# A nanobody against a Thalassotalea toxin

How does a binder cover greasy side chains without stranding the charges beside them? This site on a Thalassotalea toxin mixes both, across helices and a neighbouring strand. Every structure and binding outcome here is predicted, not measured.

Target: MANYILSNKADSDLAEIYEYGVLNFGKEQASNYLIGLHDKFELIIQNKFIGLSADEISLGLKRALHNSHVIFYQEQDANILIVRVLRSEMDFERHLY

Starting nanobody: QVKLEESGGGSVQAGGSLRLSCAASGHISRFNIMGWFRQVPGKEREGVARIGTIDGDTWYADSVRDRFTISQDNAKNTVYLQMNSLKLEDTAIYYCTLRQLFRLSPDQPDEVWGQGTQVTVSS

Computed backbone of the complex, before any changes:
Amino acid sequence: MANYILSNKADSDLAEIYEYGVLNFGKEQASNYLIGLHDKFELIIQNKFIGLSADEISLGLKRALHNSHVIFYQEQDANILIVRVLRSEMDFERHLY
Amino acid sequence: QVKLEESGGGSVQAGGSLRLSCAASGHISRFNIMGWFRQVPGKEREGVARIGTIDGDTWYADSVRDRFTISQDNAKNTVYLQMNSLKLEDTAIYYCTLRQLFRLSPDQPDEVWGQGTQVTVSS
């Protein structure tokens, strides 16, 4: 069974998303959003066709949209590495590194 | 991998105090819950206290509320359980636990347990 693994930077991205959500929408909605992201990561594991190539940014990178965020990930032999979770309007090349 | 190391257990007379520590090492998500369960041999484990480390929210079992206090030092990935006004029924093996919503290491279980530390309260 394949699993996802969250990079350290992606974990920090989620912390920023949570903090923003708490400040703007309250703790319950912020928590539900994170649960939704977890569910999306699981869905990516189950369906290889969800993501689109992001090879123009980095070879082998993929992306999937979730509401106002883009999930950047890499497929590995036994798992999927979640590299970053960034707002859709960000300069992805600057923030991926 | 994530590992937990408990310390601070021991023997104390009823009415006394002990402070347990649990240090976590490895790839730890900021979205984790740390805390303690306790178990008297031959009985089911029961939750004692826990803290959500990103927001500091705490929970306590009714049997320990107002006597035990859980706190954290996020710089050290460590939580503490201050146990005051100890009673004979607090005698148990205390296990530190860590639960993460997100996985940061391959094959990491959703819930990690320490080896346990004995707390013995005598009259």

Numbering runs sequentially along each chain, not by an antibody scheme. Each design edits the baseline, the best design so far.

## The helical face and the strand

Problem: A colleague expects weaker binding with methionine in place of Ser29 and tyrosine in place of Phe102. Do you agree?

Solution: Yes, predicted binding is far weaker, with no reliable pose. In the baseline, CDR1's Ser29 hydrogen-bonds to target Asp11, while CDR3's Phe102 nestles among target Leu6, Leu14, Leu34, His38 and Phe41. Losing that bond or burying a hydroxyl could each be costly.

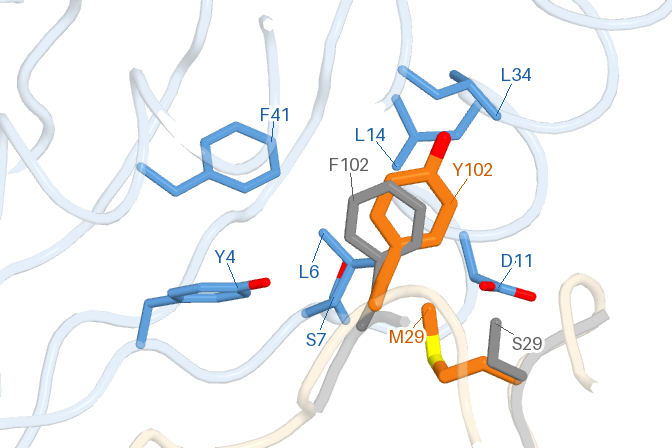
Methionine at 29 and tyrosine at 102, overlaid on the baseline pose near target Asp11, Leu14 and Phe41, with old side chains gray, new ones orange and target residues blue. The close-ups each come from a single predicted structure, whose polar contacts are dashed; the text follows the consensus of the predictions, so the two can differ.

Problem: Does binding survive glycine in place of Asp55 and isoleucine in place of Phe102?

Solution: No, predicted binding collapses. Asp55, in CDR2, only grazes target Tyr18 and Lys27, so suspicion falls on isoleucine fitting the ring's pocket poorly, though neither edit is isolated.

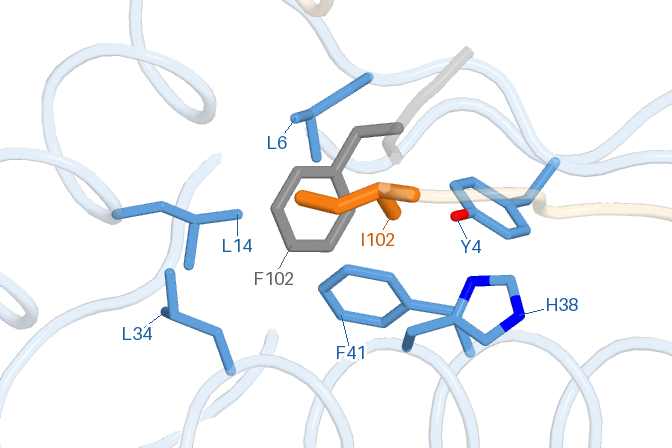
Isoleucine at 102, overlaid on the baseline pose near target Leu6, Leu34 and Phe41.

Problem: With tyrosine in place of Arg103, would binding strengthen?

Solution: No, it is predicted to weaken greatly, leaving no credible pose. Arg103 hydrogen-bonds to target Asn3 and pairs its backbone with target Leu6. This baseline may depend on the Asn3 contact.

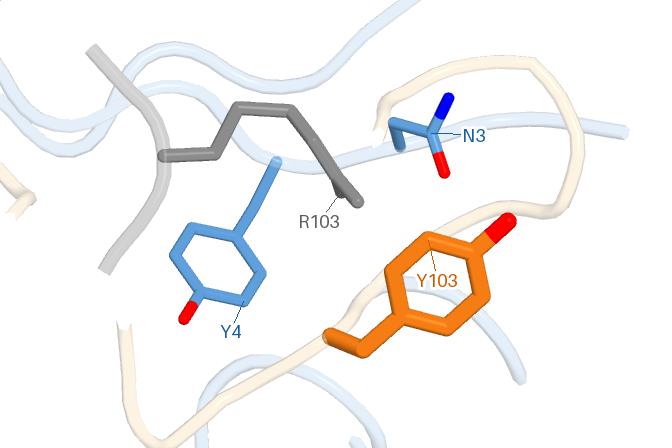
Tyrosine at 103, overlaid on the baseline pose beside target Asn3 and Tyr4.

Problem: Does glutamate in place of Leu104 make a stronger or weaker binder?

Solution: Far weaker, by prediction, and no pose is dependable. Leu104 rests against target Leu6, a greasy neighbour that probably cannot repay stripping water from a carboxylate.

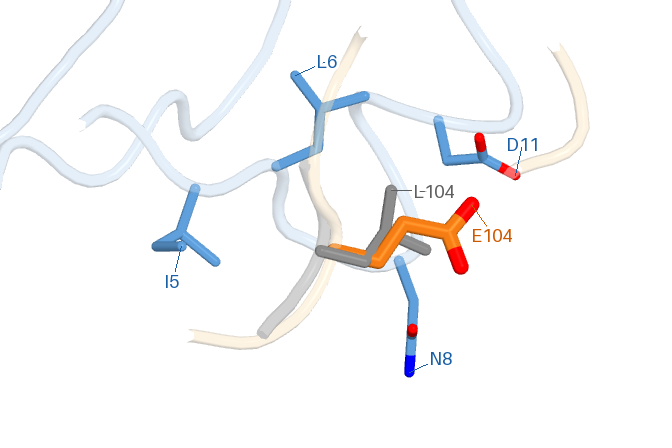
Glutamate at 104 with target Leu6, Asn8 and Asp11.

## CDR1 and the CDR3 contact at Leu6

Problem: Is affinity lost with arginine in place of His27 and glutamate in place of Phe31?

Solution: No, predicted affinity rises, and both edits enter the baseline. His27 merely brushes target Asn8; arginine hydrogen-bonds to it and to the target's Leu6 backbone. Glu31 keeps target Leu14 and Ala15 and bonds to the latter's backbone, but gives up target Tyr18 and Leu34 and approaches the like-charged Asp11. Binder Leu101 gains packing against target Leu34, Ile35 and His38. Arginine's reach may outweigh a mixed bargain at 31, but the edits are not separated.

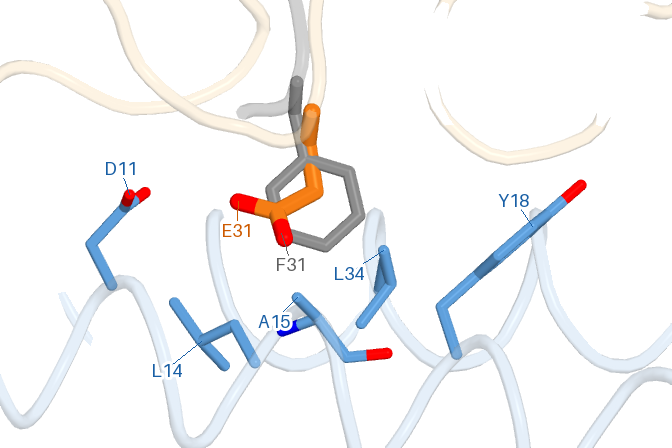
Glutamate at 31 with target Asp11, Leu14, Ala15 and Tyr18.

Problem: My colleague thinks methionine in place of Leu104 weakens binding. Is that so?

Solution: No, modelled binding strengthens, and methionine stays. Both side chains touch target Leu6 and Asp11 here, so the contacts do not explain the gain.

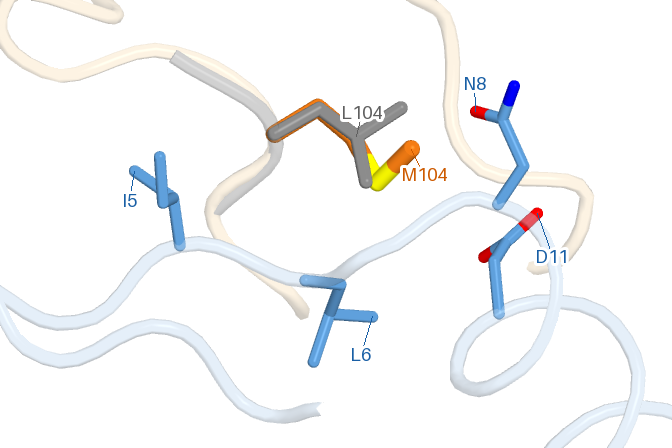
Methionine at 104 with target Leu6, Asn8 and Asp11.

Problem: Does binding survive histidine in place of Met104?

Solution: No, predicted binding falls sharply, without a trustworthy pose. A rigid, polar ring probably cannot reproduce methionine's fit against target Leu6 and Asp11.

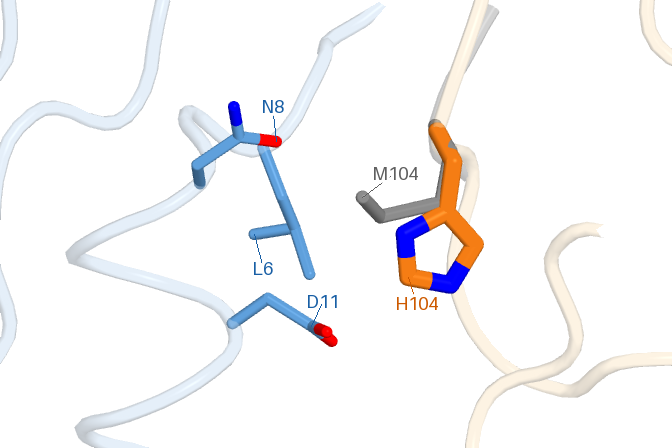
Histidine at 104 with target Leu6, Asn8 and Asp11.

## Across the three loops

Problem: Would tyrosine in place of Arg27 and asparagine in place of Arg103 strengthen binding?

Solution: No, the prediction is far weaker, with no settled pose. Arg27's two hydrogen bonds are at stake, as are Arg103's contacts, which now include target Tyr4 and a salt bridge to target Glu42. Either edit could be responsible.

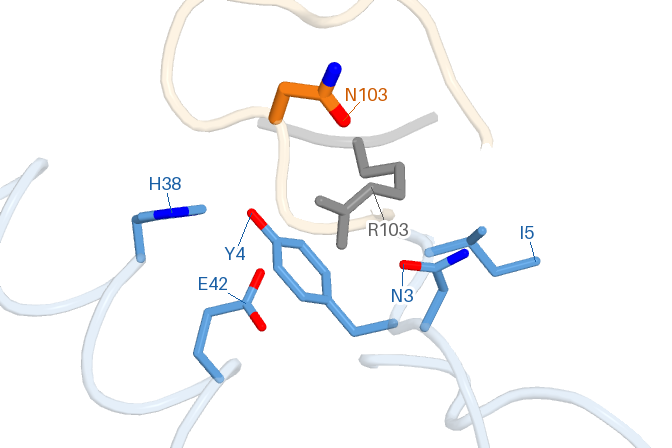
Asparagine at 103, overlaid on the baseline pose near target Asn3, Tyr4 and Glu42.

Problem: Is the binder stronger or weaker with aspartate in place of Ser29 and leucine in place of Ile54?

Solution: Much weaker in the model, which finds no convincing pose. Aspartate would face target Asp11, plausibly swapping a hydrogen bond for repulsion. Leucine may also disturb Ile54's packing against target Ala15 and Tyr18.

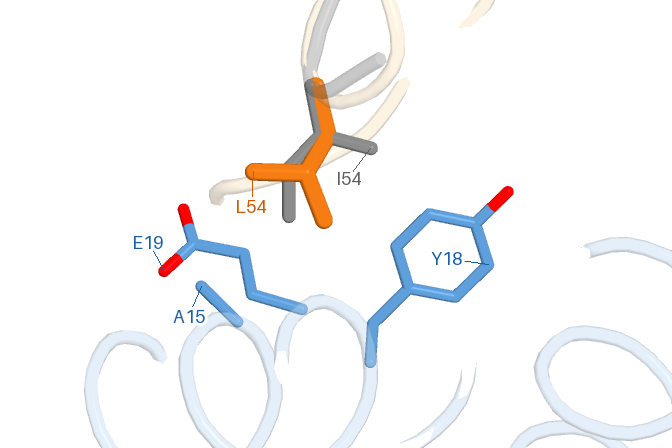
Leucine at 54, overlaid on the baseline pose near target Ala15, Tyr18 and Glu19.

Problem: Is affinity lost with glycine in place of Ser29 and leucine in place of Phe102?

Solution: Yes, predicted affinity plunges, and the pose is uncertain. Glycine has no hydroxyl for target Asp11, and leucine offers the pocket less surface. Their shares of the loss are unknown.

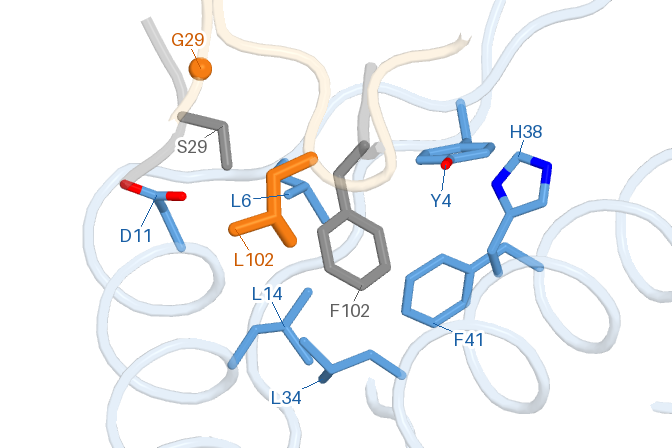
Glycine at 29 and leucine at 102 with target Asp11, Leu14 and Phe41.

## The strand edge

Problem: My colleague expects valine in place of Arg103 to weaken binding. What do you think?

Solution: Predicted binding is comparable, and the baseline keeps arginine. Valine loses target Asn3 and Glu42, but retains the backbone pairing with target Leu6, packs against target Tyr4 and gains a backbone hydrogen bond there. The salt bridge appears dispensable.

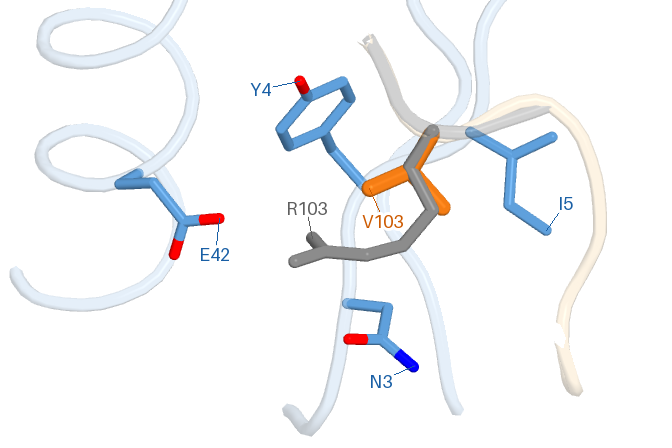
Valine at 103 with target Asn3, Tyr4 and Glu42.

Problem: Does binding survive phenylalanine in place of Glu31 and tyrosine in place of Arg103?

Solution: Yes, it is predicted to improve, and both edits are kept. Phe31 recovers target Tyr18 and Leu34 and removes the charge near target Asp11. Tyr103 gives up target Asn3 and Glu42, lies against target Ala2 and Tyr4, and preserves the backbone pairing. Binder Pro106 adds a backbone bond to target Ala2, and Phe102 reaches target Tyr4, though Ile54 and Leu101 lose some packing.

The same tyrosine fares badly in the starting nanobody, which also has Phe31. The differences are Arg27 and Met104, which may supply the support it needs.

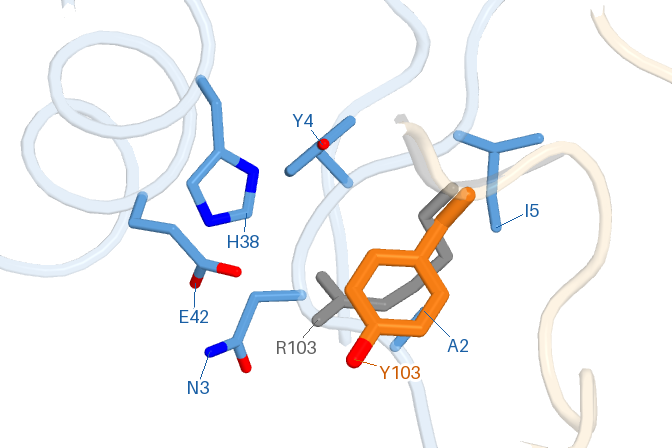
Tyrosine at 103 with target Ala2, Tyr4 and Glu42.

## The pocket and its surroundings

Problem: Would isoleucine in place of Arg27 and threonine in place of Leu101 strengthen binding?

Solution: No, computed binding is far weaker, and the pose shifts. Neither new residue holds a steady contact; binder Arg30 loses packing with target Asp11 and Ala15, and Phe102 with target Leu34. Leu101 only skims the target in this baseline, so losing Arg27's hydrogen bonds is the likelier, though unproven, cause.

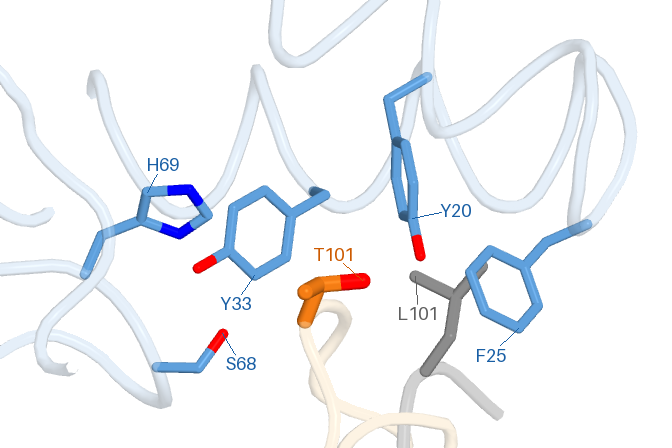
Threonine at 101, with the old binder overlaid on the new pose, and target Tyr20, Phe25, Tyr33 and His69.

Problem: Does tyrosine in place of Phe31 give a stronger or weaker binder?

Solution: Stronger, by prediction, and it becomes the baseline. The ring gives up target Leu14 and Ala15, keeps target Tyr18 and Leu34, and hydrogen-bonds to target Ser31. Binder Ile54 and Leu101 regain their packing, while Arg30 loses some against target Asp11. The hydroxyl probably pays because it has a partner.

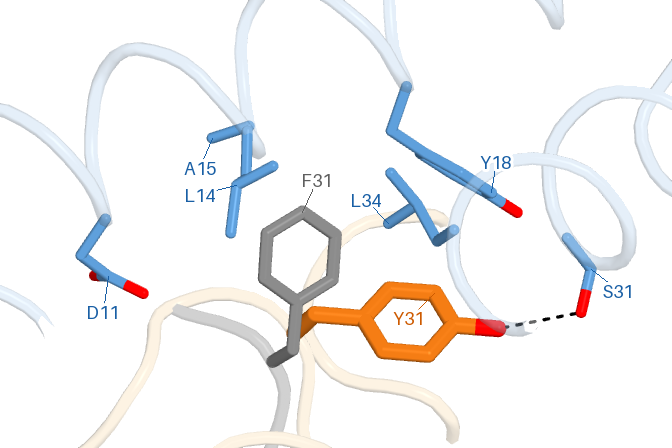
Tyrosine at 31 with target Tyr18, Ser31 and Leu34.

Problem: Is affinity lost with asparagine in place of Phe102?

Solution: Yes, predicted affinity drops steeply, with no reliable pose. A small polar amide presumably leaves the pocket around target Leu6, Leu14 and Phe41 underfilled.

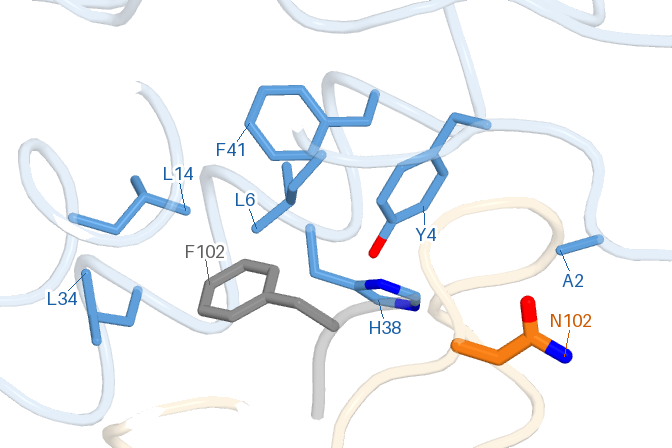
Asparagine at 102, overlaid on the baseline pose near target Leu6, Leu14 and Phe41.

Problem: My colleague suspects that leucine in place of Phe102 weakens binding. Would you agree?

Solution: Yes, predicted binding is far weaker, and no clear pose emerges. Leucine is the only edit, so greasiness alone seems insufficient: the pocket apparently needs the ring's size and shape.

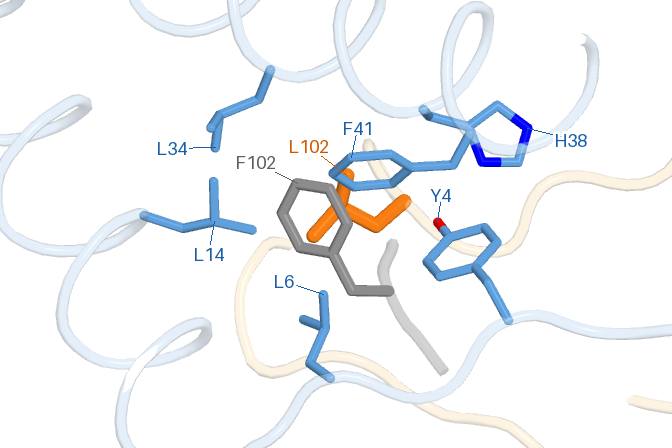
Leucine at 102 with target Leu6, Leu14, Leu34, His38 and Phe41.

## What the target wants

The best design carries Arg27, Tyr31, Tyr103 and Met104. Its modelled interface is confident, and its predicted binding far exceeds the starting nanobody's.

Final nanobody: QVKLEESGGGSVQAGGSLRLSCAASGRISRYNIMGWFRQVPGKEREGVARIGTIDGDTWYADSVRDRFTISQDNAKNTVYLQMNSLKLEDTAIYYCTLRQLFYMSPDQPDEVWGQGTQVTVSS

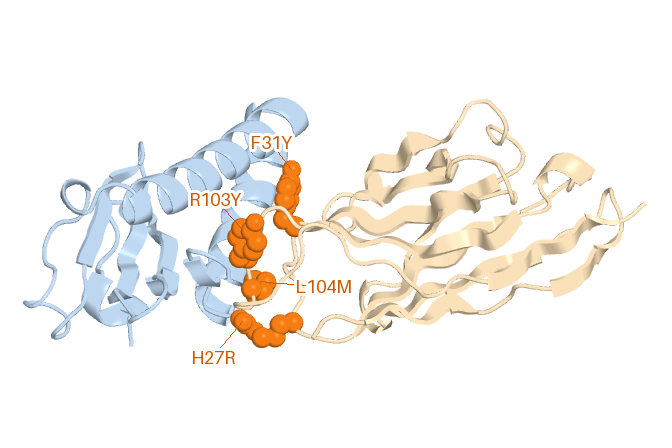
The final complex, with the target pale blue, the binder pale orange and side chains that differ from the start as orange spheres.

The predictions favor phenylalanine at 102 in the hydrophobic pocket and flexible, nonpolar methionine at 104 against target Leu6. Position 103 pairs its backbone with the strand and accepts tyrosine or valine, given suitable surroundings. In CDR1, they favor arginine at 27 reaching target Asn8 and the Leu6 backbone, and tyrosine at 31 combining packing with a bond to target Ser31. Binder Arg30 and Asp57, never edited, form salt bridges with target Glu19 and Lys27.

The predictions disfavor smaller or polar replacements at 102, and glutamate or histidine at 104. Removing Arg27, or Ser29 with its bond to target Asp11, also looks risky, although those changes are only ever tested alongside another edit.